Interviewer: What surface of the target does this antibody cover?

Designer: The target is an elongation factor Tu-type domain-containing protein from Thermococcus. The antibody Fv covers a hairpin whose hydrophobic side chains are flanked by lysines, along with a neighboring strand and loop rich in charged residues. All structures and binding outcomes here are computed, not measured.

Interviewer: The target sequence is: MGLFDVFKKREKEVQIFSRKSVGKFKVEKTFKIFGKEVLVGEVIEGVIYPGYKIKGERAALIREIQRDRQEVDFALEYDKVALVLDGKLNPKVGEILEVYQS

The starting Fv is: VH: EVQLVESGGGLVQPGGSLRLSCAASGFTFSRYSMNWVRQAPGKGLEWVGEISTRRNGGTTHYAESVKGRFTISRDDSKNSLYLQMNSLKTEDTAVYYCARFVSNFGAVSDYEQDKDPWGQGTTVTVSS VL: DIVMTQTPLSLSVTPGQPASISCKSSQSFPSSNSGLNLNWVLQKPGQSPQRLIYEVSNRLSGVPDRFSGSGSGTDFTLKISRVEAEDVGVYYCMQSVETGTFGQGTKLEIK

How do they meet?

Designer: With each chain numbered sequentially, light-chain CDR-L1 and CDR-L3 hydrogen-bond to the hairpin backbone at target Thr30, Phe34 and Gly35. Both chains surround target Phe34, while the heavy-chain loops form salt bridges to target Arg69, Glu71 and Asp73.

Interviewer: Might heavy-chain N56S/F105L with light-chain S96L be expected to bind more poorly?

Designer: No, it is predicted to bind better, and it becomes the baseline. In CDR-H2, Ser56 hydrogen-bonds to target Glu64, which asparagine only rested against. In CDR-H3, Leu105 gives up the phenylalanine's packing against a patch including target Phe31, Ile33 and Val40. Light-chain Leu96 keeps the backbone bond and packing at target Phe34. The new hydrogen bond or a greasier neighbor for that ring may outweigh the losses, but the changes cannot be credited separately.

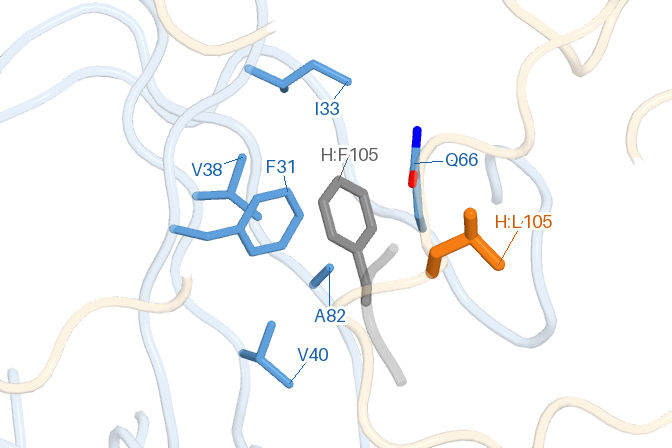
Heavy-chain F105L, with the old side chain in gray, the new one in orange, and target Phe31, Ile33, Val38, Val40, Gln66 and Ala82 in blue. Throughout, dashed lines are the polar contacts of just the one model drawn; the text follows the consensus of the predictions, so the two can differ.

Interviewer: Does heavy-chain R31K bind more tightly or more loosely than the baseline?

Designer: Neither; predicted binding is about the same, so the baseline stands. Lysine keeps this CDR-H1 position's backbone-to-backbone bond with target Glu71 but loses arginine's other contacts, including the salt bridge to target Asp73. Those side-chain contacts appear dispensable.

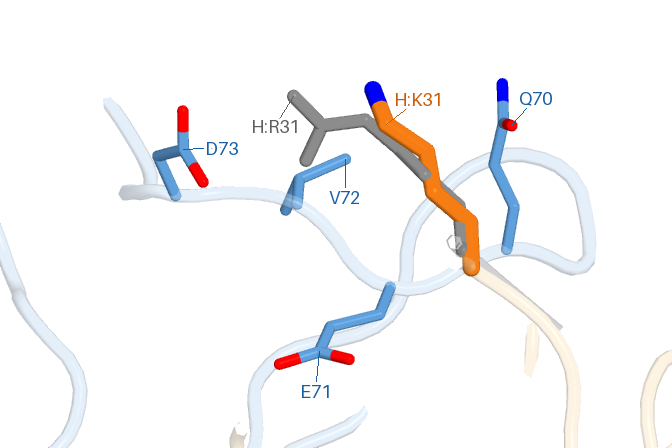
Heavy-chain R31K beside target Gln70, Glu71, Val72 and Asp73.

Interviewer: Should I prioritize light-chain E55Q when choosing which binders to make?

Designer: There is no particular reason to; modelled binding is unchanged, and glutamate stays. The CDR-L2 salt bridge to target Lys29 becomes a hydrogen bond, and the glutamine also lies against target Phe31. A neutral polar partner seems sufficient here.

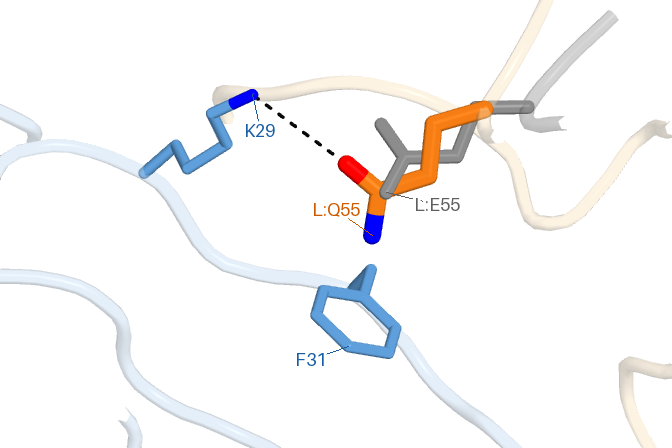
Light-chain E55Q with target Lys29 and Phe31.

Interviewer: Is heavy-chain S109K with light-chain V97W predicted to bind more strongly?

Designer: No, the prediction is comparable, and neither is kept. Heavy-chain position 109 has no lasting target contact either way. In CDR-L3, tryptophan repeats valine's packing against target Lys32 and its backbone bonds to target Phe34 and Gly35, so the extra bulk apparently adds little.

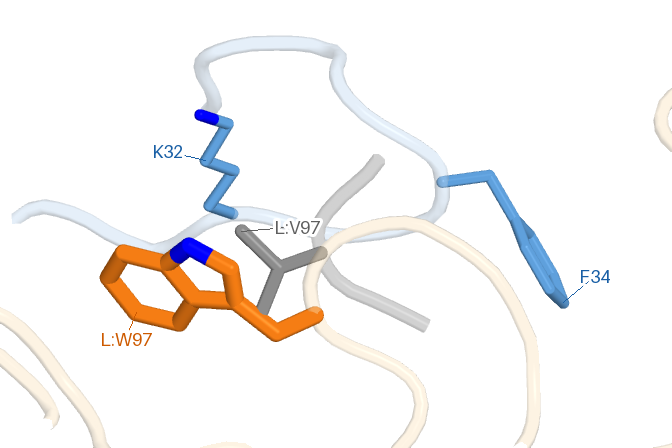
Light-chain V97W with target Lys32 and Phe34.

Interviewer: Does heavy-chain S109P with light-chain S34T impair binding?

Designer: No, predicted binding is left intact, though without a gain the baseline stays. Heavy-chain Pro109, like the serine, finds no steady partner. In CDR-L1, Ser34 hydrogen-bonds to target Thr30, whereas threonine only grazes it in this variant.

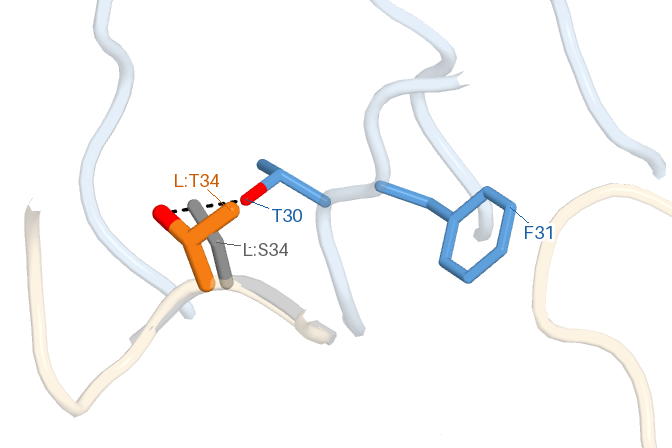
Light-chain S34T near target Thr30 and Phe31.

Interviewer: Might heavy-chain L105I with light-chain S34I bind more poorly?

Designer: No, similar binding is expected, and neither is adopted. Heavy-chain Ile105 reaches target Phe31, Val38 and Gln66, where leucine has no stable contact. Light-chain Ile34 bonds to target Thr30 through its backbone and leans on target Phe31 and Lys32. Contacts with target Gly35, Arg69 and Glu71 are lost elsewhere, perhaps cancelling the added packing.

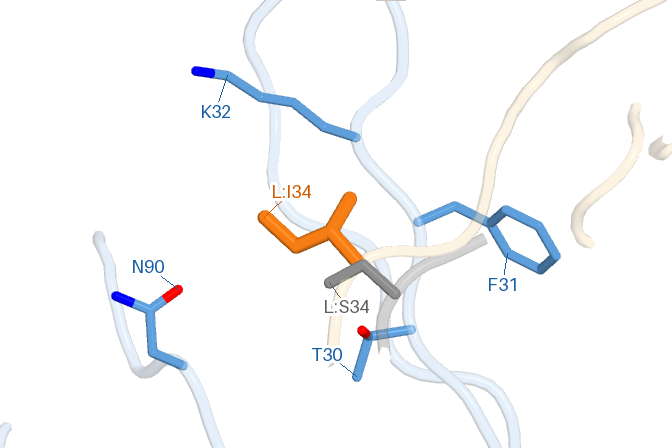
Light-chain S34I among target Thr30, Phe31, Lys32 and Asn90.

Interviewer: Is binding tighter or looser with heavy-chain S103Y/A107I?

Designer: Tighter in the prediction, and this becomes the baseline. In CDR-H3, Tyr103 trades serine's hydrogen bond to target Gln66 for packing against target Phe31 and Ile33. Ile107 settles against target Val40 and Lys80, where alanine hardly reaches the surface. Covering the hydrophobic patch plausibly helps, although neither change is tested alone.

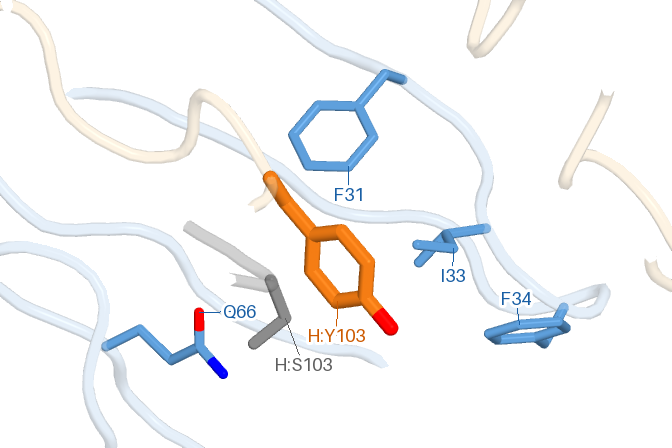
Heavy-chain S103Y with target Phe31, Ile33, Phe34 and Gln66.

Interviewer: Should I prioritize heavy-chain Y103I with light-chain T99F?

Designer: No, set it aside; predicted binding falls sharply. In the baseline, heavy-chain Tyr103 covers target Phe31 and Ile33, and light-chain Thr99 in CDR-L3 just brushes target Phe34. The variant cannot be placed reliably on the target, so its contacts are unknown. Removing one ring could leave a gap, or adding the other could cause crowding.

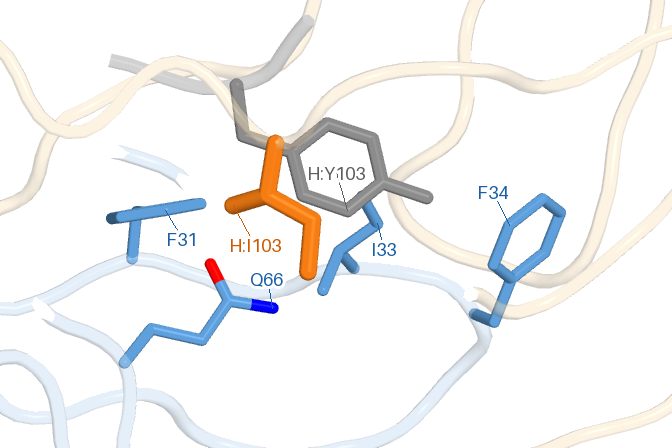
Heavy-chain Y103I with target Phe31, Ile33, Phe34 and Gln66.

Interviewer: Is light-chain E98P predicted to bind more strongly?

Designer: No, it is predicted to bind far more weakly and is dropped. Glu98 in CDR-L3 forms a salt bridge with target Lys32, and with proline no trustworthy bound arrangement emerges. Proline removes both the charge and the backbone NH, and it may distort the loop that pairs with the hairpin.

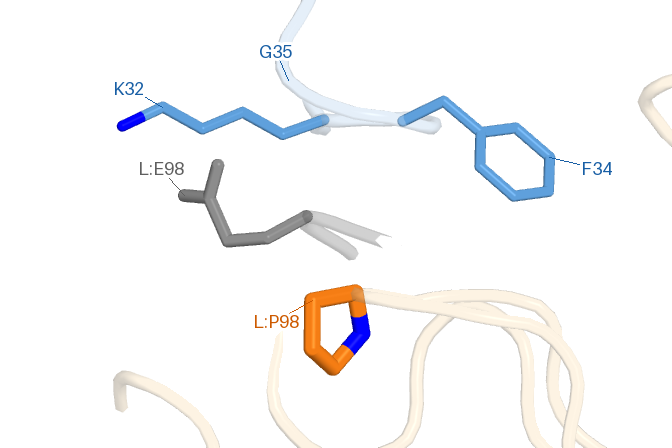
Light-chain E98P with target Lys32, Phe34 and Gly35.

Interviewer: Does light-chain T99S impair binding?

Designer: No, computed binding holds level, and the baseline keeps threonine. Both small hydroxyl side chains only skim target Phe34, suggesting that the methyl group contributes little.

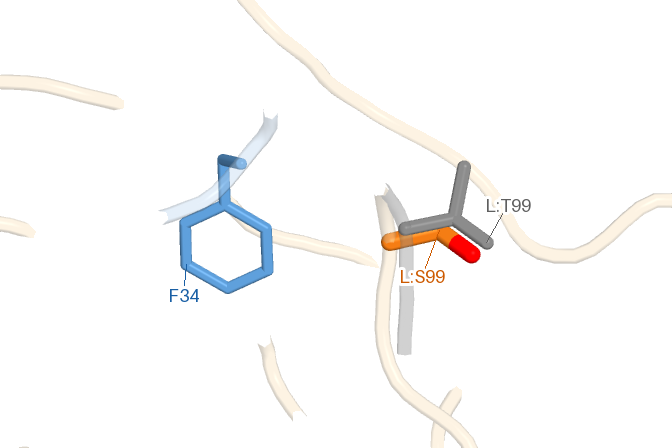
Light-chain T99S beside target Phe34.

Interviewer: Might heavy-chain Y32F/Q113N be expected to bind more poorly?

Designer: No, better binding is expected, and both changes join the baseline. In CDR-H1, Phe32 keeps tyrosine's packing against target Gln70 but not Arg69. In CDR-H3, Gln113 scarcely meets target Arg69, while the shorter asparagine hydrogen-bonds to the backbone of target Asp68. Heavy-chain Ser109 now bonds to that aspartate too. This polar network may explain the gain, but the credit belongs to the pair.

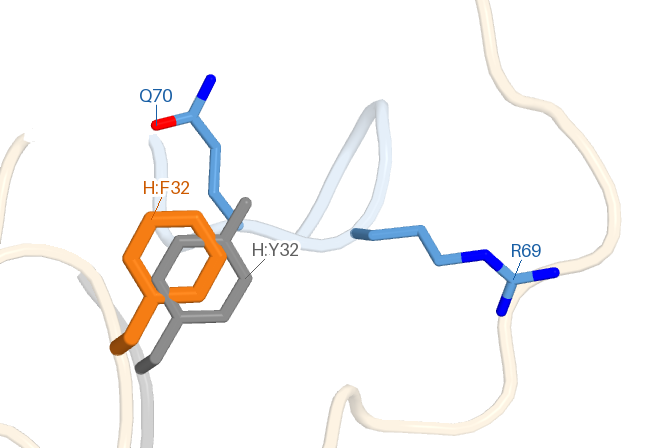
Heavy-chain Y32F beside target Arg69 and Gln70.

Interviewer: On this baseline, does light-chain S34T alone tighten or loosen binding?

Designer: It is predicted to tighten it, and it is carried forward. Here serine merely brushes target Lys29, whereas threonine makes hydrogen bonds with target Thr30, including a backbone pairing, and packs against target Val93. Its branched side chain may favor a strand-like shape. The same change brings no gain alongside heavy-chain S109P on an earlier baseline, so its value seems to depend on context.

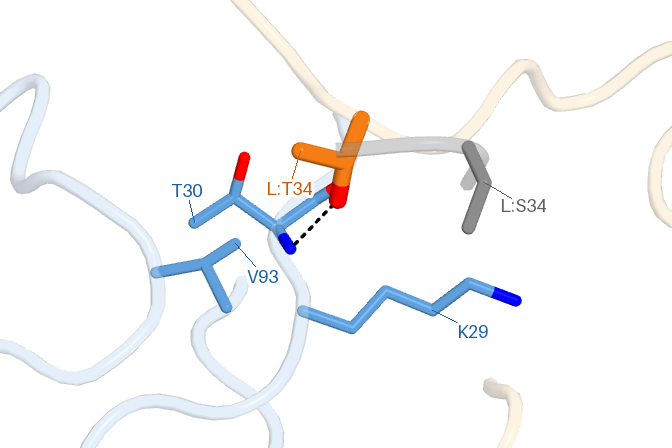
Light-chain S34T with target Lys29, Thr30 and Val93.

Interviewer: Does heavy-chain R31K/F32H deserve priority?

Designer: Not particularly; predicted binding is unchanged, as is the baseline. Lysine again loses the salt bridge to target Asp73 while keeping the backbone bond to target Glu71. Histidine rests against target Gln70 as phenylalanine does, so either ring seems to serve.

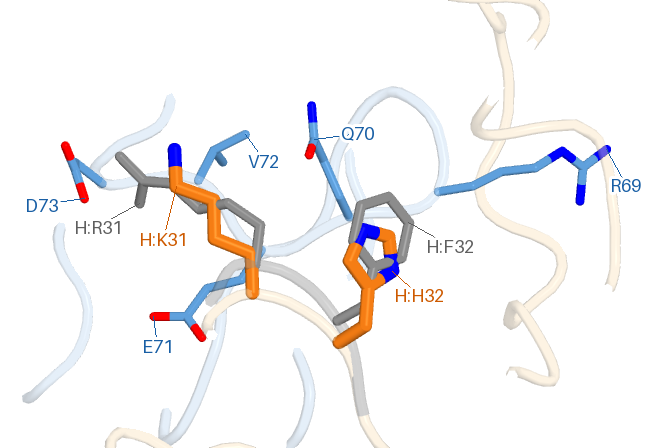
Heavy-chain R31K/F32H along the target loop from Arg69 to Asp73.

Interviewer: Is heavy-chain V108T predicted to bind more strongly?

Designer: No, it comes out comparable in the prediction, so valine remains. Val108 in CDR-H3 lies against target Arg69, while the more polar threonine has no persistent contact. Some hydrogen bonds to target Asp68 and Arg69 also disappear. The contacts do not explain why this costs so little.

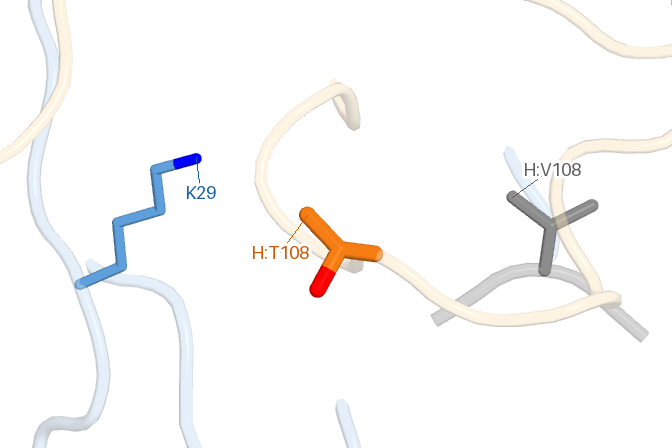
Heavy-chain V108T, with the old binder laid onto the new pose and target Lys29 shown.

Interviewer: Does heavy-chain F32E/T59E/V108K impair binding?

Designer: Yes, predicted binding is severely impaired, and the variant is discarded. Heavy-chain Glu32 loses the ring's packing against target Gln70, and heavy-chain Lys108 loses valine's against target Arg69. In CDR-H2, Glu59 turns a hydrogen bond with target Lys36 into a salt bridge but sits near the like-charged target Asp86. Hydrogen bonds to target Asp68 and Glu71 also vanish. Lost contacts and repulsion may both contribute, with no single change isolated.

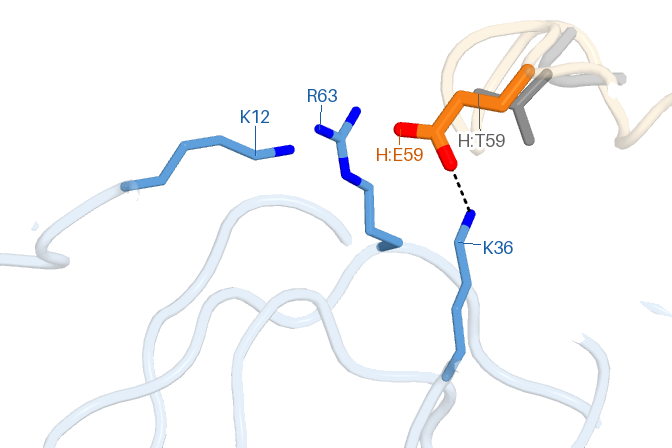
Heavy-chain T59E with target Lys12, Lys36 and Arg63.

Interviewer: Might heavy-chain E50Q bind more poorly?

Designer: No, binding is expected to be similar, and the baseline holds. Either side chain at this CDR-H2 position sits against target Phe34, so shape probably matters more than charge. Hydrogen bonds to target Lys36 and Asp68 are lost elsewhere without evident cost.

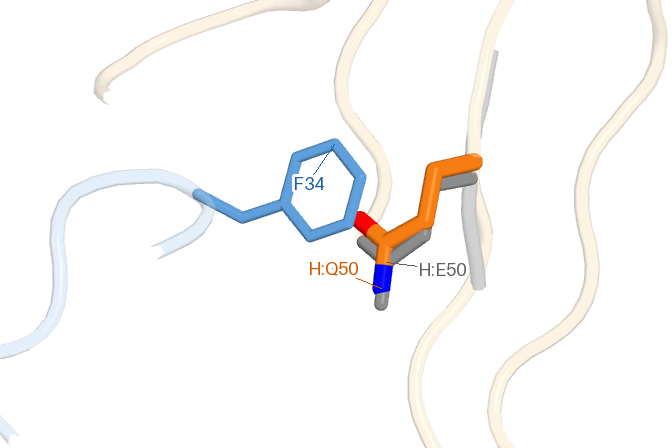
Heavy-chain E50Q beside target Phe34.

Interviewer: Which design comes out best overall?

Designer: The one carrying heavy-chain Y32F/N56S/S103Y/F105L/A107I/Q113N and light-chain S34T/S96L. It is predicted to bind far better than the start, with moderate confidence in the modelled interface.

Its sequence is: VH: EVQLVESGGGLVQPGGSLRLSCAASGFTFSRFSMNWVRQAPGKGLEWVGEISTRRSGGTTHYAESVKGRFTISRDDSKNSLYLQMNSLKTEDTAVYYCARFVYNLGIVSDYENDKDPWGQGTTVTVSS VL: DIVMTQTPLSLSVTPGQPASISCKSSQSFPSSNTGLNLNWVLQKPGQSPQRLIYEVSNRLSGVPDRFSGSGSGTDFTLKISRVEAEDVGVYYCMQLVETGTFGQGTKLEIK

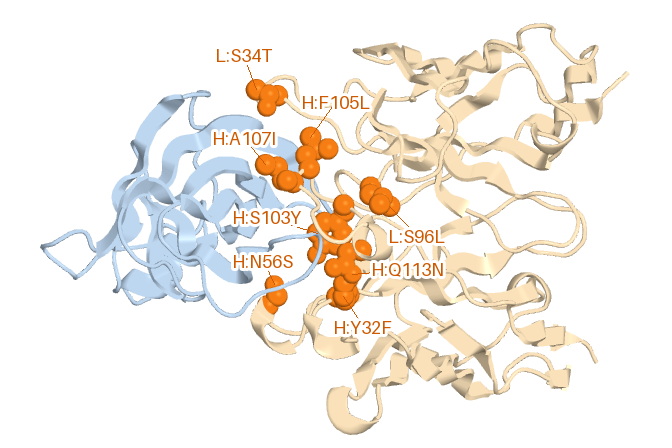
The whole final complex, with the target in pale blue, the binder in pale orange, and side chains that differ from the start as orange spheres.

Interviewer: What does this target want from a binder?

Designer: At the hairpin, the predictions favor backbone pairing together with hydrophobic cover. Light-chain Thr34 and Gly35 pair with target Thr30, and light-chain Leu96 and Val97 hold the turn at target Phe34 and Gly35. Heavy-chain Trp47, Glu50 and His61 surround that phenylalanine, while an aromatic heavy-chain Tyr103 covers target Ile33.

On the charged side, they favor short hydrogen-bonding side chains: heavy-chain Ser56 for target Glu64, and heavy-chain Ser109 and Asn113 for target Asp68. They also favor a ring at heavy-chain position 32 against target Gln70, whereas the salt bridges from heavy-chain Arg31 and light-chain Glu55 look replaceable.

They argue against proline at light-chain position 98. With less certainty, because those changes come in groups, they also argue against removing the rings at heavy-chain positions 32 and 103, adding bulk at light-chain position 99, and placing glutamate at heavy-chain position 59 or lysine at 108.